The target is a glutaredoxin domain-containing protein from Bacteria candidate phyla.

Target sequence: MSKITIYSTATCGYCKMLKSYLQSKDIDYDEKHADQDQKLAEELYEKSGQLGVPFTIIEKEDGTVEKVLGFDRNKINSVLGIA

Starting nanobody (VHH), numbered sequentially along the chain: QVQLVESGGGLVQAGGTLKLSCAASGSISDAEYMAWYRQAPGKQRELVASIFSSGVIVYADSVKGRFTISKDNAENTLYLRMNSLKPEDTAVYYCKANYYRGLDELDYWGQGTQVTVSS

Predicted complex (target, then binder):
């Protein structure tokens, strides 16, 4: 089972769309509210090199880590094996 | 469209203080975040400090404890107070505002203001 972490902010429309998409596929995720916690904002910058959201980290069972900037449905589908 | 105009740059001796301002032509209270970036000759533009609409702030490690970012939503102005300036802080400083309009993410940049720190 892949571990999915989404960095988001309260005003981010694509963050809402991404969460709704994953929920429609019955896929669990953790959410880190970068606009509400300075350490999470710093973590977003360290891991992605930028401050834009959504930013998604997918840790697969084989140890592979994939990073997806924005709501890139094709990339999300490819990494998670969604047809 | 939002226009950003930086001011307050100049020549200052090492150890000195400078305050940069960024006047916006539109509301900054609606910005997802605002930020200061800088670019030294021959280097990539790098984040200096950012402030989210929530009030959450990020600083580059190189400026922590010396620089303070703030904003005044009523005056539509972003500030950067720079203390204990070093020659390494010499760069063009750029103001950035990031907005969402519907689903679109929009970045606006100022033209920059030169800061030169002499030894």
């Amino acid at each position: 089972m892949s571990k999915i972490t989404i960095y988001s902010t309260a005003t981010c429309g694509y963050c809402k769309m991404l969460k709704s998409y994953l929920q429609s596929k019955d896929i669990d995720y953790d959410e880190k509210h970068a606009d509400q916690d300075q350490k999470l904002a710093e973590e977003l910058y360290e891991k992605s090199g930028q401050l834009g959201v959504p930013f998604t980290i997918i840790e697969k069972e084989d140890g592979t880590v994939e990073k997806v900037l924005g709501f890139d449905r094709n990339k999300i589908n490819s990494v998670l094996g969604i047809a | 469209q939002v226009q950003l105009v930086e001011s307050g740059g100049g020549l200052v001796q090492a150890g000195g203080t400078l305050k940069l301002s960024c006047a916006a032509s539109g509301s900054i209270s609606d910005a997802e975040y605002m930020a200061w970036y800088r670019q030294a000759p021959g280097k990539q533009r790098e984040l200096v400090a950012s402030i989210f609409s929530s009030g959450v702030i990020v600083y580059a490690d190189s400026v922590k404890g010396r620089f303070t970012i703030s904003k005044d939503n009523a005056e539509n102005t972003l500030y950067l107070r720079m203390n204990s300036l070093k020659p390494e802080d010499t760069a063009v400083y750029y103001c950035k505002a990031n907005y969402y309009r519907g689903l679109d993410e929009l970045d606006y940049w100022g033209q920059g203001t030169q800061v030169t720190v002499s030894s």

All structures and binding outcomes described here come from computation, not from measurement.

The first mutant combines E32D, F52M and L103D. In the starting design, which serves as the template, E32 (CDR1) hydrogen-bonds to target T9 and T11, F52 (CDR2) rests against target D35, and L103 (CDR3) lies on target G13, Y14 and M17. When these substitutions are applied, contact with the target is predicted to weaken. No reliable binding pose emerges. A shorter reach at 32, a lost ring at 52 or a charge on a nonpolar contact at 103 could each be responsible.

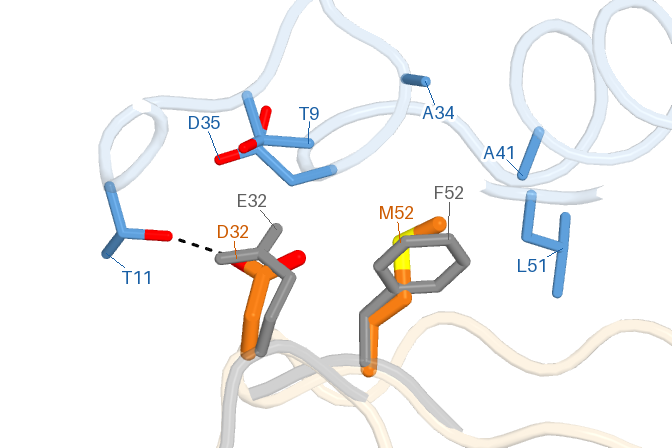
Binder substitutions F52M and E32D near target T9, T11, D35 and L51, with old side chains gray, new ones orange and target residues blue. Here and below, any dashes link polar atoms that lie close in one sampled model; some don't hold up in repeat predictions, and the text doesn't count them.

Next come S50G and V58E in CDR2. S50 only grazes target L51, while V58 sits against target A41 and E42. Predicted affinity after the pair: sharply reduced. The model cannot place this mutant with confidence. A glutamate at 58 would plausibly be repelled by target E42, though the glycine may also loosen its strand.

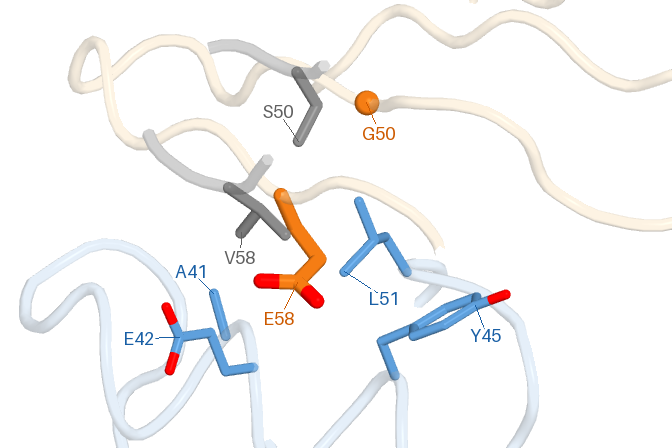
Binder V58E and S50G, with target A41, E42, Y45 and L51.

A31F and Y100S alter CDR1 and CDR3. A31 has no stable contact, whereas Y100 lies against target C12 and hydrogen-bonds to the backbone of target V53. All told, this mutant is predicted to bind about as well as the template. F31 finds no lasting partner, S100 just brushes target T11 and C12, and binder R101 moves onto T11. The tyrosine appears dispensable, or its loss is compensated. Neither substitution is kept.

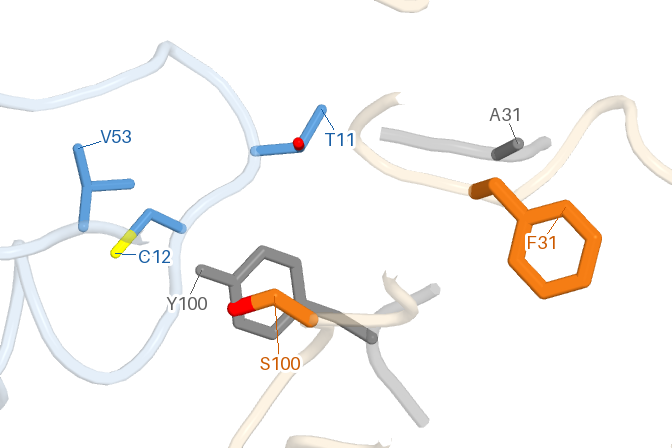
Binder Y100S and A31F, with target T11, C12 and V53.

Y33F removes the hydroxyl from a CDR1 tyrosine that leans on target L51. Introduced into the binder, it gives a computed affinity that is essentially conserved. F33 keeps the L51 contact, suggesting that nonpolar surface is what counts in this pose. The template retains Y33.

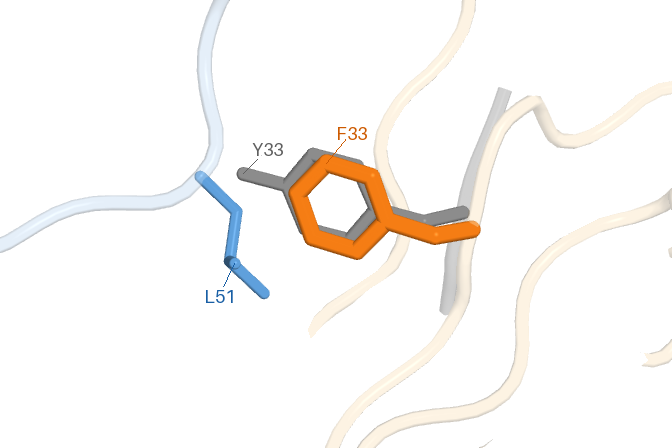
Binder Y33F beside target L51.

Y33S, F52T and I57W are made together. Y33 covers target L51, F52 meets target D35, and I57 (CDR2) lightly touches target Q38. For this mutant, we'd expect binding to be much weaker than the template's. It has no dependable pose. Trading two aromatic rings for small polar groups probably strips away packing surface, although the bulky tryptophan could also interfere.

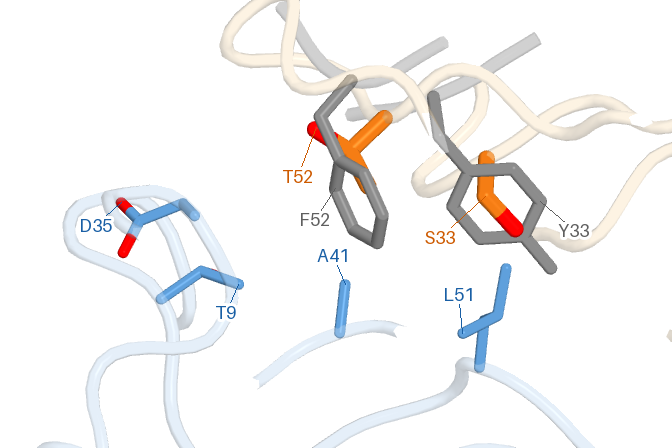
Binder F52T and Y33S, with target T9, D35, A41 and L51.

V56F enlarges a CDR2 residue that lies along the target stretch D35, Q36, D37 and Q38. When it is applied, predicted contact with the target should persist at about the same strength. F56 covers the same stretch, but the binder shifts. Its F52 reaches target T9, and S53 and S54 hydrogen-bond to target T11 and D35, respectively. Binder E32 moves away from the like-charged D35 but loses its bond to T11 and its packing against T9. Gains and losses seem to cancel, and the template is unchanged.

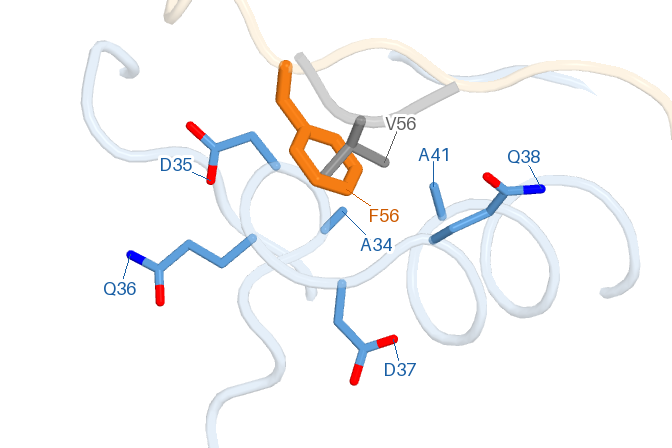
Binder V56F along target A34 to Q38 and A41.

V58Y puts an aromatic ring in place of the valine that rests on target A41 and E42. Modelled affinity after V58Y: greatly reduced. No trustworthy pose is found. The likely explanation is that, with the binder seated as it is, a tyrosine has too little room against this target helix.

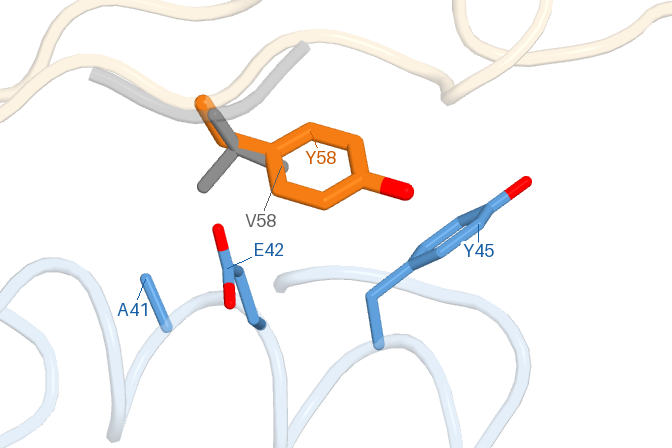
Binder V58Y facing target A41, E42 and Y45.

Y33I swaps the ring on target L51 for a branched aliphatic side chain. All told, the mutant is expected to bind no differently from the template. I33 still touches L51, although the binder's framework residue L47 no longer does. As with phenylalanine, a sizeable nonpolar group seems sufficient here. Y33 stays.

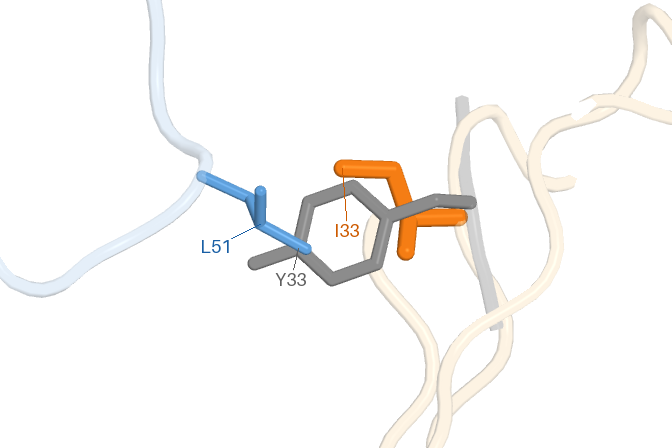
Binder Y33I beside target L51.

S50L and L103V are paired. S50 is at the edge of target L51, and L103 lies across target G13, Y14 and M17. Introduced into the binder, they give a predicted affinity that is compromised. The pose becomes uncertain. Leucine may crowd position 50, or valine may fall short of the target at 103; this mutant cannot distinguish the two.

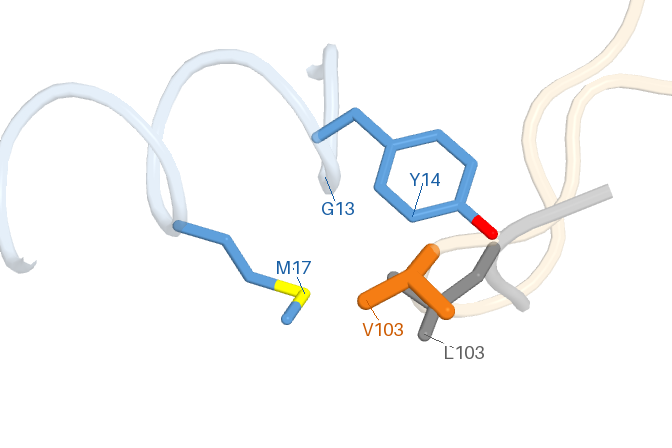
Binder L103V, with target G13, Y14 and M17.

V56F is now combined with Y100D and D104K. V56 runs along target D35 to Q38, Y100 contacts target C12 and the V53 backbone, and D104 (CDR3) has no steady partner. For this mutant, we'd expect binding to be stronger than the template's. F56 covers the same stretch, D100 skims target C12 and Y14, and K104 makes no lasting contact.

The binder also reseats itself. Its framework Y37 meets target Y45, F52 reaches target T9, and S53 hydrogen-bonds to target T11. Binder E32 leaves the vicinity of target D35, S54 loses its bond to that residue's backbone, and V58 lifts off target A41. V56F alone was neutral, so the gain seems to need one or both CDR3 changes, though their own contacts do not explain it. This mutant becomes the template.

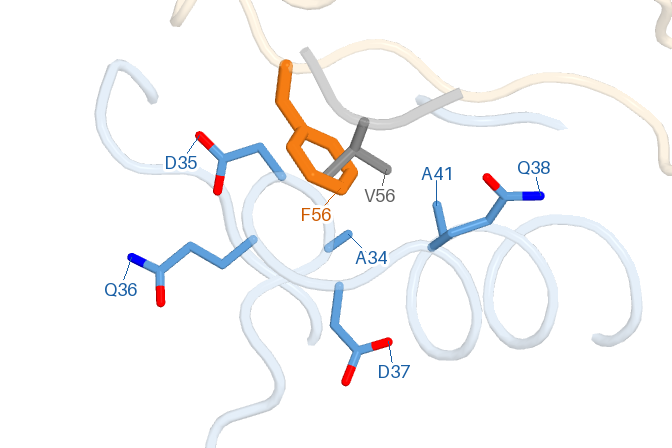
Binder V56F, with target D35, Q36, D37 and Q38.

E32V and Y59F follow. E32 hydrogen-bonds to target T9 and T11, and Y59 (CDR2) bonds through its backbone to target Q38. When both are applied, modelled contact with the target should weaken greatly. No convincing pose remains. Phenylalanine can still offer the same backbone bond, so suspicion falls on valine, which cannot accept hydrogen bonds from the threonine hydroxyls.

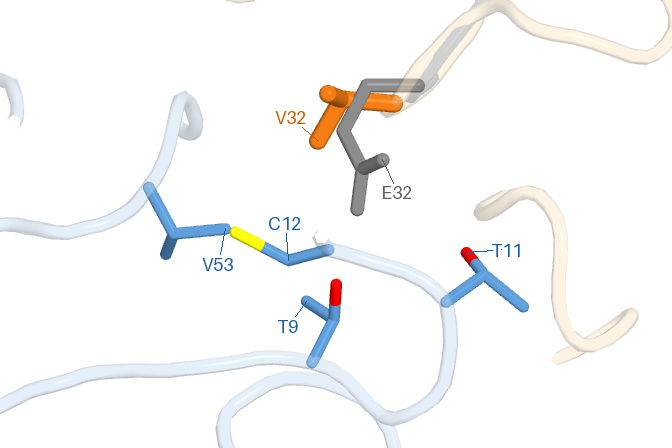
Binder E32V, with target T9, T11, C12 and V53.

F56V and D100N restore the original valine and remove a CDR3 charge. F56 spans target D35 to Q38, while D100 is in slight contact with target C12 and Y14. Computed affinity after the pair: reduced. V56 misses target D37, N100 settles on C12, and the pose moves again. Binder S54 returns to the backbone of target D35 and V58 to target A41 and E42, while binder Y37 leaves target Y45 and S53 loses its bond to target T11. This partial return to the starting arrangement suggests that F56, perhaps with D100, holds the newer pose.

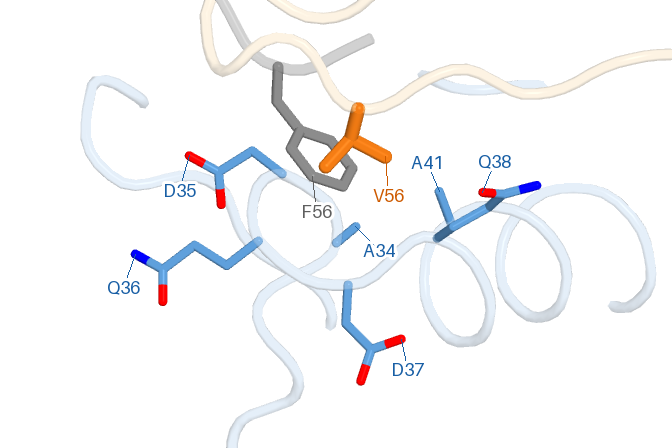
Binder F56V along target A34 to Q38 and A41.

The next mutant carries Y33L and Y59E. In the current template, Y33 lies against target L51 and G52 and hydrogen-bonds to the L51 backbone, and Y59 has its backbone bond to target Q38. All told, this mutant is predicted to bind more weakly. E59 keeps that bond, but L33 retains only the packing on L51. Binder F52 loses target A41 and L51, despite new contacts from D100 to target Y14 and from R101 to target Q50 and G52. Tyrosine at 33 may matter more now that it forms a hydrogen bond, or E59 may be unwelcome near an acidic target surface.

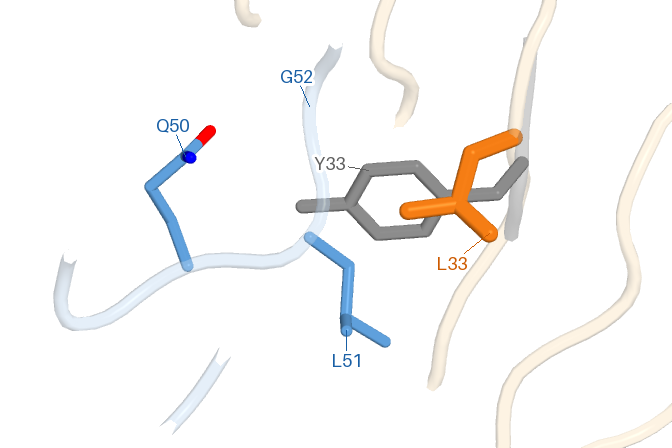
Binder Y33L, with target Q50, L51 and G52.

E32R reverses the charge of the residue bonded to target T9 and T11. Introduced into the binder, it gives a predicted affinity that is severely compromised. The complex has no well-defined pose. This single substitution shows that position 32 is sensitive, probably because the threonines suit a carboxylate acceptor and cannot accommodate a longer, cationic donor.

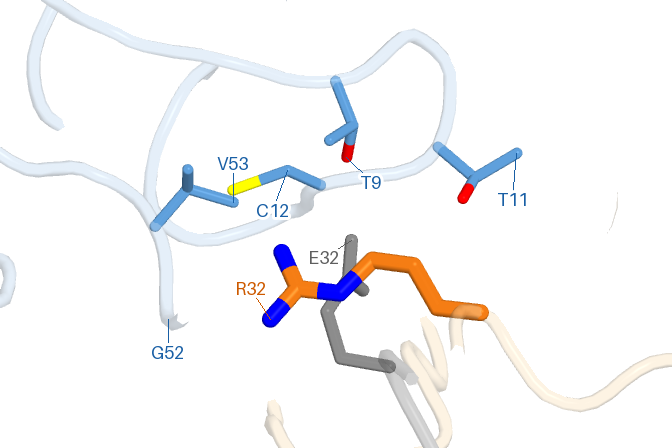
Binder E32R, with target T9, T11, C12, G52 and V53.

V58Y is made on the current template, where V58 touches only target Q38. For this mutant, we'd expect binding to be stronger than the template's. Y58 spans target Q38, A41 and E42, while binder F52 gives up A41. The same substitution was strongly unfavorable in the starting design. The intervening shift in pose has presumably opened a space that the ring can fill. Y58 joins the template.

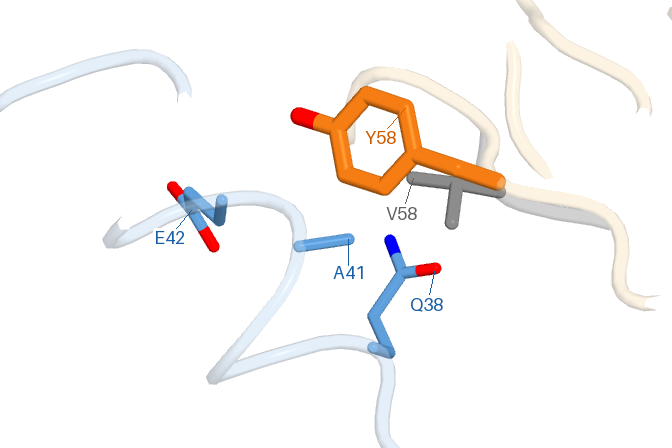
Binder V58Y, with target Q38, A41 and E42.

S53R replaces a CDR2 serine that touches and hydrogen-bonds to target T11. When it is applied, predicted contact with the target should strengthen. R53 lies against T11 without the hydrogen bond, so the contacts do not account for the gain. A general attraction to the target's acidic residues is one possibility. R53 is carried forward.

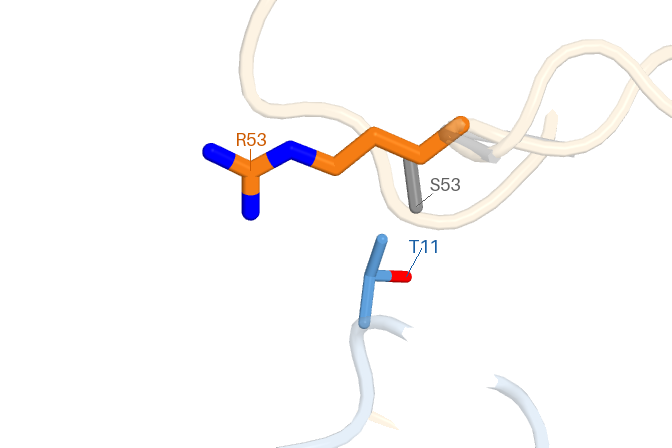
Binder S53R beside target T11.

E32L and S54W change two polar residues. E32 hydrogen-bonds to target T11, and S54 (CDR2) to target D35. Predicted affinity after the pair: greatly reduced. No credible pose is obtained. Leucine cannot replace the glutamate's bond, and tryptophan is probably too large for the serine's place, so either could cause the drop.

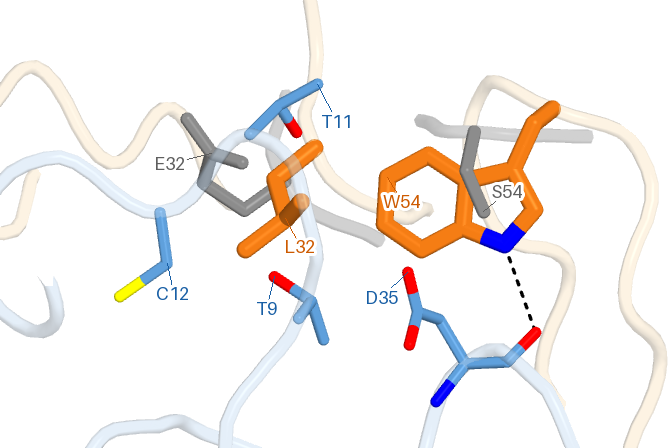
Binder S54W and E32L, with target T9, T11, C12 and D35.

Y59S and R101H are made together. Y59 has the backbone bond to target Q38, and R101 (CDR3) loosely borders target Y14, V53, P54 and G70. All told, this mutant is predicted to bind more strongly than the template. S59 only brushes Q38, and H101 only Y14. These thinner contacts offer no explanation, and neither substitution can be credited alone. Both are kept.

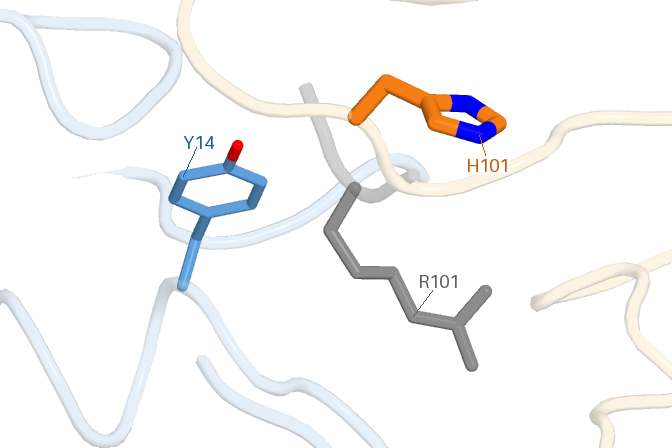
Binder R101H near target Y14, with the old binder laid onto the new pose.

That mutant is the best design overall. It carries S53R, V56F, V58Y, Y59S, Y100D, R101H and D104K, has a confidently modelled interface, and is predicted to bind far better than the starting nanobody.

Final sequence: QVQLVESGGGLVQAGGTLKLSCAASGSISDAEYMAWYRQAPGKQRELVASIFRSGFIYSADSVKGRFTISKDNAENTLYLRMNSLKPEDTAVYYCKANYDHGLKELDYWGQGTQVTVSS

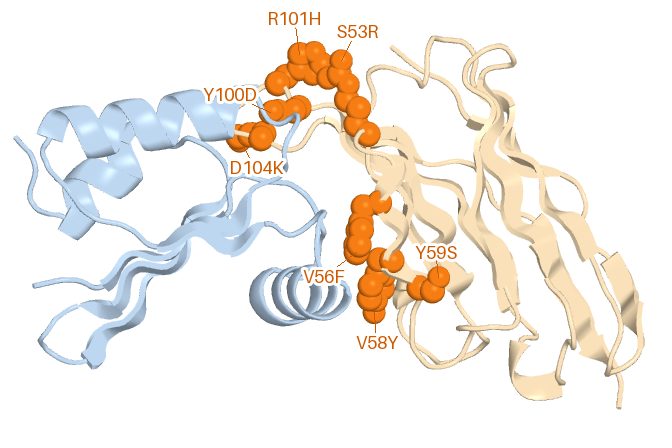
The whole final complex, with the target pale blue, the binder pale orange and side chains that differ from the start as orange spheres.

The predictions favor an interface carried mainly by CDR1 and CDR2. Binder position 32 wants glutamate, hydrogen-bonded to target T11; every mutant that replaces it loses a reliable pose, though only arginine is tested alone. Target L51 is best covered by sizeable hydrophobic side chains: binder Y33, which also bonds to its backbone, L47, which also meets target Y45, and F52, which extends to target T9, D35 and A41. Along target D35 to E42, the favored arrangement is a small hydrogen-bonding serine at binder 54 and aromatic rings at 56 and 58, with Y58 paying off only in the shifted pose. Arginine at binder 53, against target T11, is preferred to serine. CDR3 contributes more lightly, with D100 on target Y14 and L103 on target D72.

The predictions argue most clearly against a positive charge at binder 32, and against tyrosine at 58 before there is room for it. Evidence from combined substitutions also counsels against shrinking F52 or L103, a small polar residue at 33, replacing S50, bulk at 54, and an acid at 58 facing target E42.